# Shaping a nanobody against a HicB-like antitoxin

A tryptophan sits in a helical stretch of our target, offering the largest aromatic side chain a protein can have. Nearby are an acidic strand and a loop bearing an arginine. The target is a HicB-like antitoxin domain-containing protein from Blautia obeum, possibly just one domain of it, and our binder is a 126-residue nanobody. Every structure and binding effect we will discuss is computed, not measured.

Target: MNYCIVMKYSAKGNCYIVTVPDLPGCMADERTPNEAFENVKNVIQEWIDTAKTAGREVPEPSFGQDNF

Starting nanobody: QVQLVESGGGPVEAGGSLRLSCAASGRISRFYIMAWFRQAPGKEREFLSVLNLADGSTSIADSVKGRFTMSRDPAKITVYLQMNGLKPEDTAVYYCAAVRAFFLDLAGEPKLYRDWGQGTQVTVSS

The predicted pose of the binder on its target:
């Protein structure tokens, strides 16, 4: 599970939103950053499982990696 | 997970109207879509409509467009299916379903929905 995640605070929703750039539509939110981070791990697995059921390719982790 | 409870089904005369409700609870959020399906005896589940919880937008299957509308309660995670001009061919068990909005172009595929209600029977007499 080596996907890069992006976490942002949403004042409108009063929550933290995490997205996964390599997995379009893979998003999670929670009231705290720690909860949002833990939730996104489960959502990544759900995304992967759903993609396989749909016959869709699962992208390899690439976003924000290998800059050294 | 997500728990879904449908209500509002029952007998109705042809030409009549019903409003179905689906109350969602559990770990559901604005990152989900909710959909209505129906299944007549001996047939596969048929997609009717979907609502995106992020923005309230809806899509309606062509077969029921103009007769059915989907909406939601802005205060709670409850969606509705308003059914007008009912016909005997609308007789079926109506199901509410939910899934994360990973692939919006596949919202009509029942196999991708992870959480389902128990269904509510709609019977349209002539």
């Amino acid at each position: 599970m080596n996907y890069c995640i992006v976490m942002k605070y949403s004042a409108k929703g009063n929550c933290y939103i995490v997205t996964v750039p390599d997995l379009p539509g893979c998003m999670a939110d929670e009231r705290t950053p720690n909860e949002a981070f833990e939730n996104v791990k489960n959502v990544i697995q759900e995304w992967i499982d759903t993609a396989k059921t749909a016959g869709r390719e699962v992208p390899e982790p690439s976003f924000g990696q290998d800059n050294f | 997970q997500v728990q879904l409870v449908e209500s509002g089904g029952g007998p109705v005369e042809a030409g009549g109207s019903l409003r179905l409700s689906c109350a969602a609870s559990g770990r559901i959020s604005r990152f989900y879509i909710m959909a209505w399906f129906r299944q007549a005896p001996g047939k596969e589940r048929e997609f009717l409509s979907v609502l995106n919880l992020a923005d309230g937008s809806t899509s309606i299957a062509d077969s029921v467009k103009g007769r059915f509308t989907m909406s939601r309660d802005p205060a709670k995670i409850t969606v509705y299916l308003q059914m007008n001009g009912l016909k005997p061919e609308d007789t079926a068990v109506y199901y509410c379903a939910a899934v994360r909005a990973f692939f919006l172009d596949l919202a009509g595929e029942p196999k991708l929905y992870r959480d389902w209600g128990q269904g509510t029977q709609v019977t349209v007499s002539s």

Numbering runs sequentially along each chain, with no antibody scheme. At the start, the binder's CDR1 loop faces the strand: R27 and R30 form salt bridges with target E30 and D29, and F31 lies across target M27, A28 and D29. In CDR3, F102 and F103 meet that tryptophan, target W47, while R100 and D105 pair with target E46 and R56. Every change is made to the binder, and each variant is compared with the running best.

## 1. S29N, D105E and L112I

To sum up S29N, D105E and L112I: predicted binding hardly moves. In CDR1, position 29 only grazes target D29, before and after. In CDR3, the longer E105 keeps the salt bridge to target R56, while I112 trades leucine's contact with target T53 and A54 for a light touch on T50 and A54. The chemistry is largely preserved, and we keep the starting design.

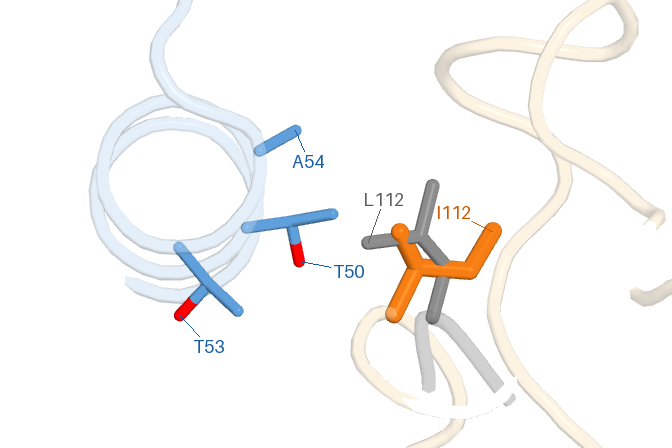
L112I beside target T50, T53 and A54, with the old side chain gray, the new one orange and the target's residues blue. Throughout, dashed lines are the polar contacts of just the one model drawn; some don't hold up in repeat predictions, and the text doesn't count them.

## 2. D105E and K111E

A note on D105E with K111E: predicted binding goes down. E105 still pairs with target R56, but binder L106 loses contact with that arginine. Where CDR3's K111 rests against target T53, glutamate scarcely reaches it. Since D105E also appears in the neutral first variant, we might suspect the charge reversal near an acidic target, though it is not tested alone. We drop both.

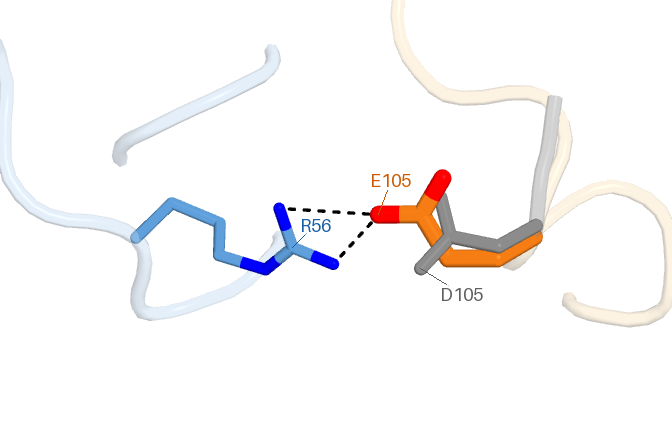
D105E beside target R56.

## 3. F31Y, L104P and L112I

Here is the call for F31Y, L104P and L112I: predicted binding is up. Y31 keeps phenylalanine's contacts with target M27, A28 and D29 and adds a hydrogen bond to D29, as its hydroxyl allows. Binder F102 also gains target G25. Position 104 stays clear of the target, though proline may stiffen CDR3, and I112 again touches lightly. The hydrogen bond is an attractive explanation, but the three share the credit and become the running best.

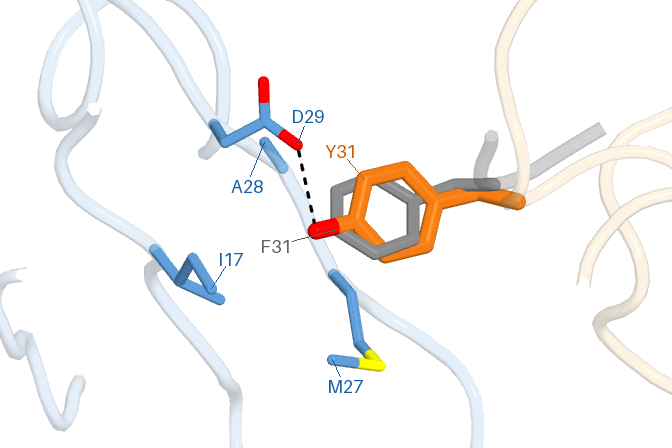
F31Y with target I17, M27, A28 and D29.

## 4. R27I and Y31N

With R27I and Y31N included, the binder is expected to underperform the running best. Isoleucine cannot replace arginine's salt bridge to target E30. N31 touches target M27 and hydrogen-bonds to its backbone, but gives up A28 and D29. Binder R100 gains contact with target E46, while F102 loses G25. Losing a charge pair and a broad ring probably outweighs the gains, so neither change stays.

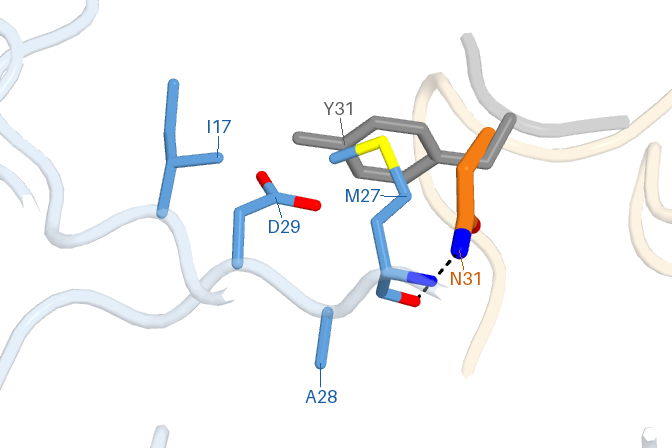
Y31N with target I17, M27, A28 and D29.

## 5. S29N and A101N

Our calculations indicate that S29N with A101N favors complex formation. Neither position holds a lasting contact with the target, before or after, so direct contacts do not explain this. Elsewhere, binder I112 settles against target T50, and binder R114 forms a salt bridge with target D49. Perhaps the asparagines adjust the shapes of CDR1 and CDR3. Both join the running best.

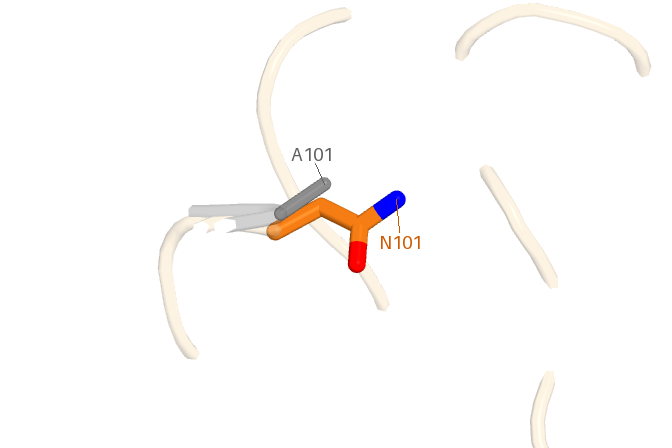
A101N, with no target residue close enough to be drawn.

## 6. F102N and F103V

In summary, F102N with F103V sends predicted binding sharply downward. F102 spans target G25, C26, V43, E46, W47 and T50, whereas asparagine merely brushes P24 and G25. V103 retains target W47 and T50 but loses A51. Binder D105 loses its salt bridge, despite new contacts from P104 to target R56 and from L106 to A54. Smaller side chains probably leave this largely hydrophobic patch poorly covered, and we keep the phenylalanines.

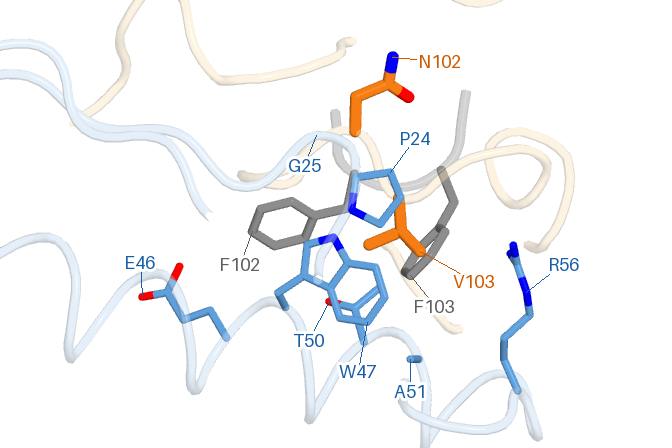
F102N and F103V with target P24, G25, E46, W47, T50, A51 and R56.

## 7. Y31F and D105Q

For Y31F with D105Q, note that computed binding falls. F31 covers the same strand residues but loses the hydrogen bond to target D29, and binder F102 again loses target G25. Neutral Q105 only skims target R56, where aspartate makes a salt bridge. Either polar loss could account for the decline, and both changes are discarded.

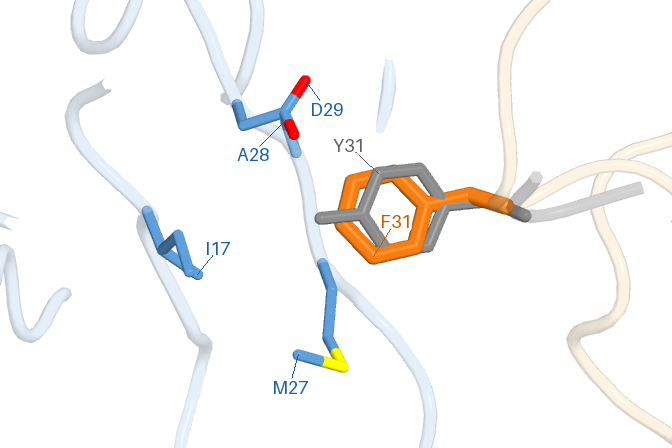
Y31F with target I17, M27, A28 and D29.

## 8. V99G and R100G

The call for V99G with R100G is that predicted binding rises. Position 99 stays out of contact, and G100 gives up arginine's contact with target V43 and its salt bridge to E46. Binder R114 also loses target D49.

But look at CDR1. Y32 now hydrogen-bonds to target E46, N29 hydrogen-bonds to the backbone of target M27, and R30 lies closer against target D29. The glycines plausibly give the loops room to settle, which can be worth more than a salt bridge. Both are carried forward.

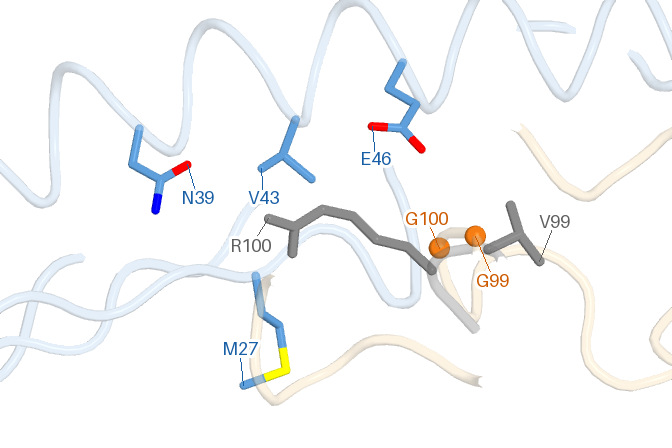
R100G and V99G with target M27, N39, V43 and E46.

## 9. F103I and K111R

As long as it carries F103I and K111R, the binder is predicted to fall far short of the running best. F103 contacts target W47, T50, A51 and R56, and K111 contacts T53, but the variant cannot be placed reliably, so we have no new contacts to read. Arginine preserves the charge, which makes the lost ring the likelier cause, though that is an inference. We keep neither.

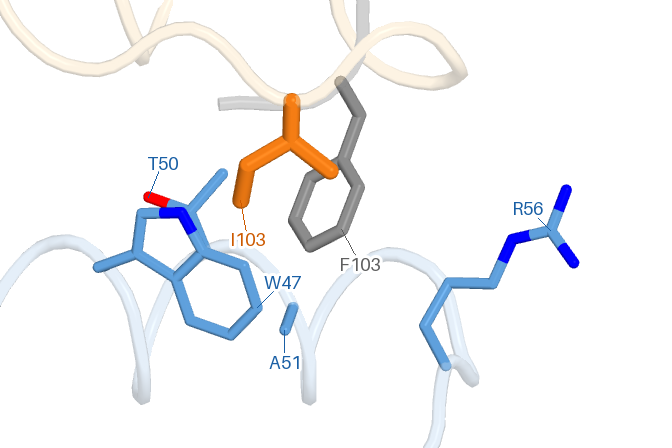
F103I with target W47, T50, A51 and R56.

## 10. Y32E and G100P

By our calculations, Y32E with G100P strongly disfavors the complex. E32 loses tyrosine's contact and hydrogen bond with target E46, which may repel another acid. P100 just brushes target E46 and T50, and could constrain the loop. The binder shifts: its R114 gains hydrogen bonds to target T50 and the E46 backbone, but its R27, N29 and R30 all lose strand contacts. The running best stands.

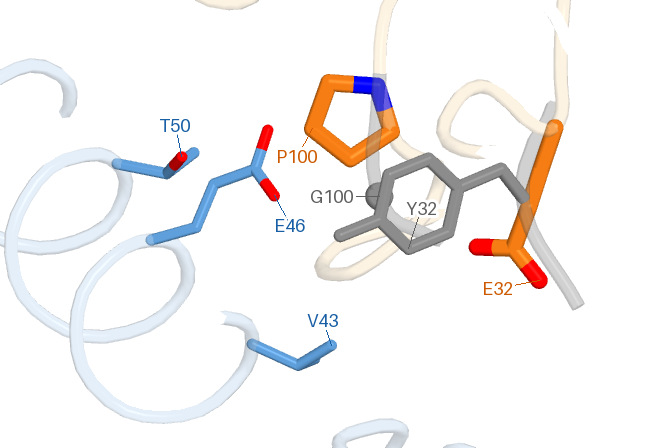
Y32E and G100P with target V43, E46 and T50.

## 11. G99S and F102M

The summary for G99S with F102M is a steep drop in predicted binding. S99, like glycine, stays away from the target. M102 keeps target E46 and W47 but loses G25, V43 and T50, suggesting that a flexible hydrophobic chain cannot fill in for a flat ring. Binder N29, F103 and R114 also lose interactions with target M27, R56 and E46, respectively. We drop both.

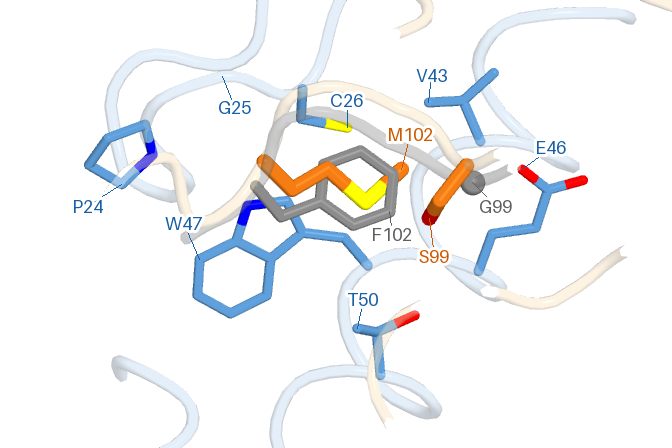
F102M and G99S with target P24, G25, C26, V43, E46, W47 and T50.

## 12. Y32S, F103H and R114K

A note on Y32S, F103H and R114K: predicted binding goes far down. No dependable complex emerges. In the running best, Y32 and R114 both engage target E46, so this variant alters both partners while putting a smaller, more polar ring where F103 meets target W47. We cannot separate these effects, and none of the changes stays.

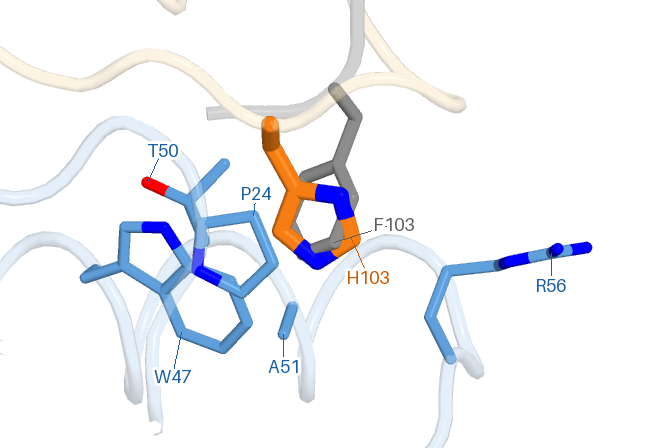
F103H with target P24, W47, T50, A51 and R56.

## 13. Y31I, G100A and N101A

Here is the call for Y31I, G100A and N101A: modelled binding is far weaker. The binder's placement is too uncertain to show contacts. Isoleucine lacks the ring and hydroxyl that Y31 brings to the strand. G100 and N101 only graze target E46 and G25, so any cost of the alanines may come through loop shape. All three are set aside.

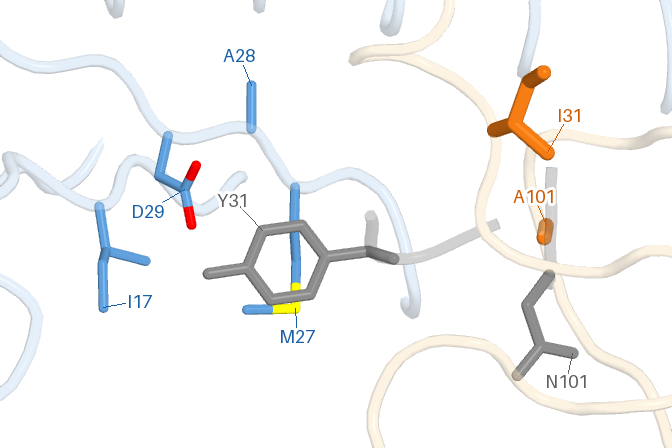
Y31I and N101A, laid onto the earlier design's pose, with target I17, M27, A28 and D29.

## 14. Y32H and N101L

With Y32H and N101L in place, the binder is expected to trail the running best badly. Again we get no trustworthy arrangement. Histidine may be too short to reproduce tyrosine's hydrogen bond to target E46, and leucine removes a polar group near target G25. These remain guesses, and we keep neither.

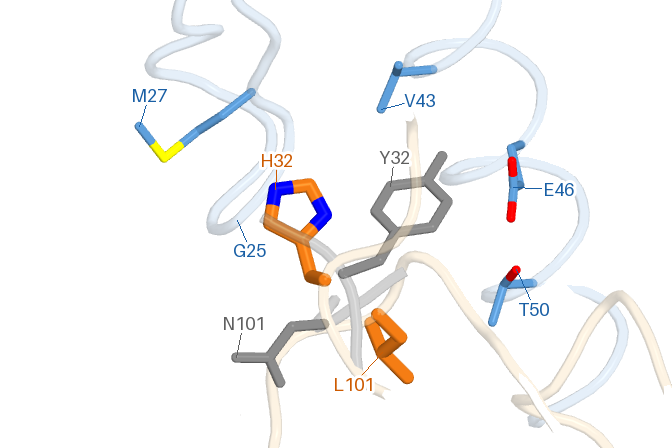
Y32H and N101L, laid onto the earlier design's pose, with target G25, M27, V43, E46 and T50.

## 15. N101Y and F103D

Our calculations indicate that N101Y with F103D heavily disfavors complex formation. They settle on no convincing binding mode. Aspartate puts a charge where phenylalanine covers target W47, T50 and A51, probably a costly swap even with R56 nearby, and tyrosine adds bulk to the loop. The running best is unchanged.

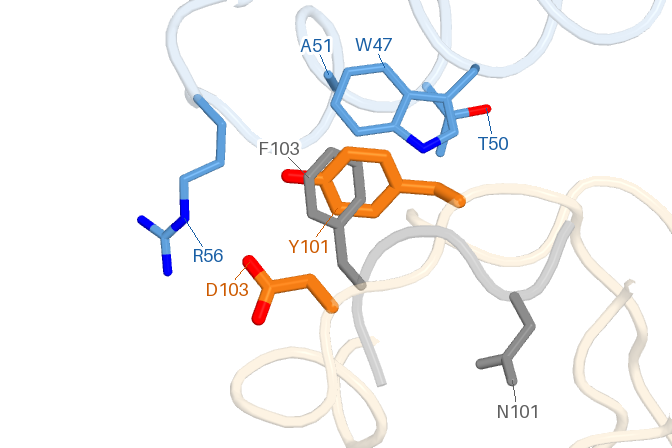
F103D and N101Y with target W47, T50, A51 and R56.

## 16. N29K, Y31Q and L106F

Summing up N29K, Y31Q and L106F: predicted binding heads steeply downward. K29 exchanges its backbone hydrogen bond to target M27 for a salt bridge with E30, but binder R27 loses that same partner. Q31, like N31 earlier, holds only target M27. F106 adds target A54 to R56, while binder Y32 and F102 lose contact with target E46 and G25. The new contacts apparently cannot repay the losses, so we move on without them.

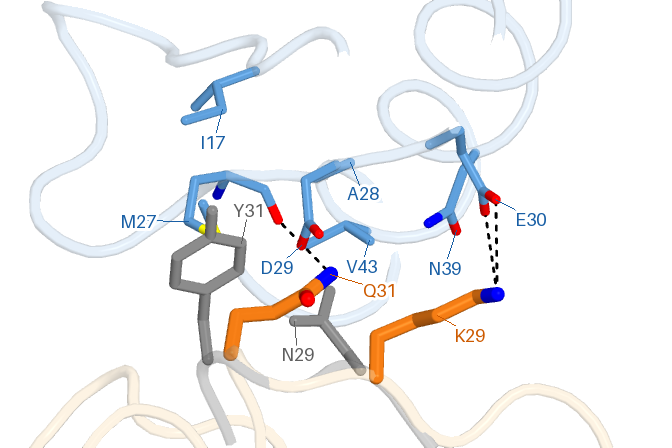
Y31Q and N29K with target I17, M27, A28, D29, E30, N39 and V43.

## 17. R30Y, L106Y and I112T

For R30Y, L106Y and I112T, computed binding drops a long way. Y30 loses arginine's salt bridge and hardly meets target D29. The smaller, polar T112 loosens its hold on target T50. Y106 reaches target A54 as well as R56, but that extra coverage seems insufficient. None is retained.

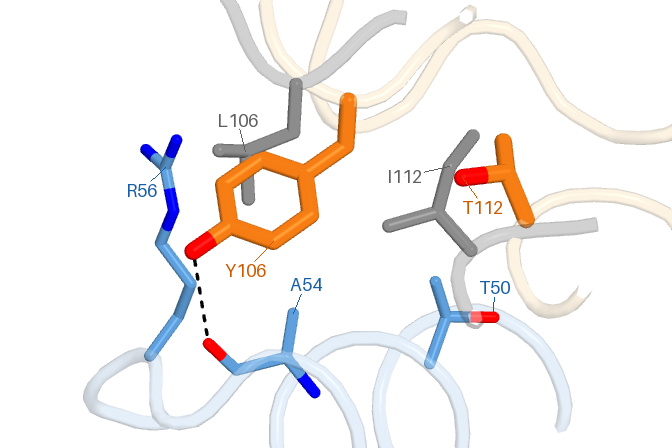
L106Y and I112T with target T50, A54 and R56.

## What this target wants

The overall best is variant 8, carrying S29N, F31Y, V99G, R100G, A101N, L104P and L112I. It is predicted to bind far better than the start, with a confidently modelled interface.

Final nanobody: QVQLVESGGGPVEAGGSLRLSCAASGRINRYYIMAWFRQAPGKEREFLSVLNLADGSTSIADSVKGRFTMSRDPAKITVYLQMNGLKPEDTAVYYCAAGGNFFPDLAGEPKIYRDWGQGTQVTVSS

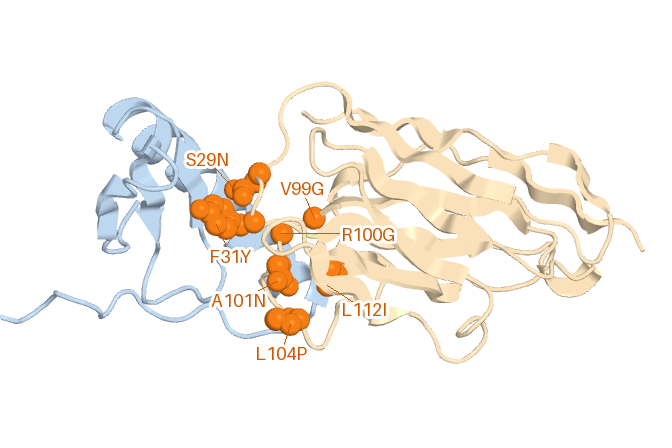
The whole final complex, with the target pale blue, the binder pale orange and side chains that differ from the start as orange spheres.

Because the changes come in groups, our lessons rest on recurring patterns. The predictions favor phenylalanines at binder positions 102 and 103, covering the patch around target W47 and T50. Every variant replacing either fares far worse, even with a hydrophobic substitute.

Along the strand, they favor binder Y31 for its ring and hydroxyl, N29 for its hydrogen bond to the target backbone, and R27 and R30 opposite target E30 and D29. Binder Y32 and R114 serve target E46, apparently helped by glycines at 99 and 100, with asparagine retained at 101. At the edge, the predictions favor an acid at 105 and L106 against target R56, K111 beside T53, and a hydrophobic 112 near T50.

They argue against shrinking the aromatic contacts, introducing acids at 32, 103 or 111, refilling the space the glycines open, and gaining one contact at the expense of those already holding the two loops to the target.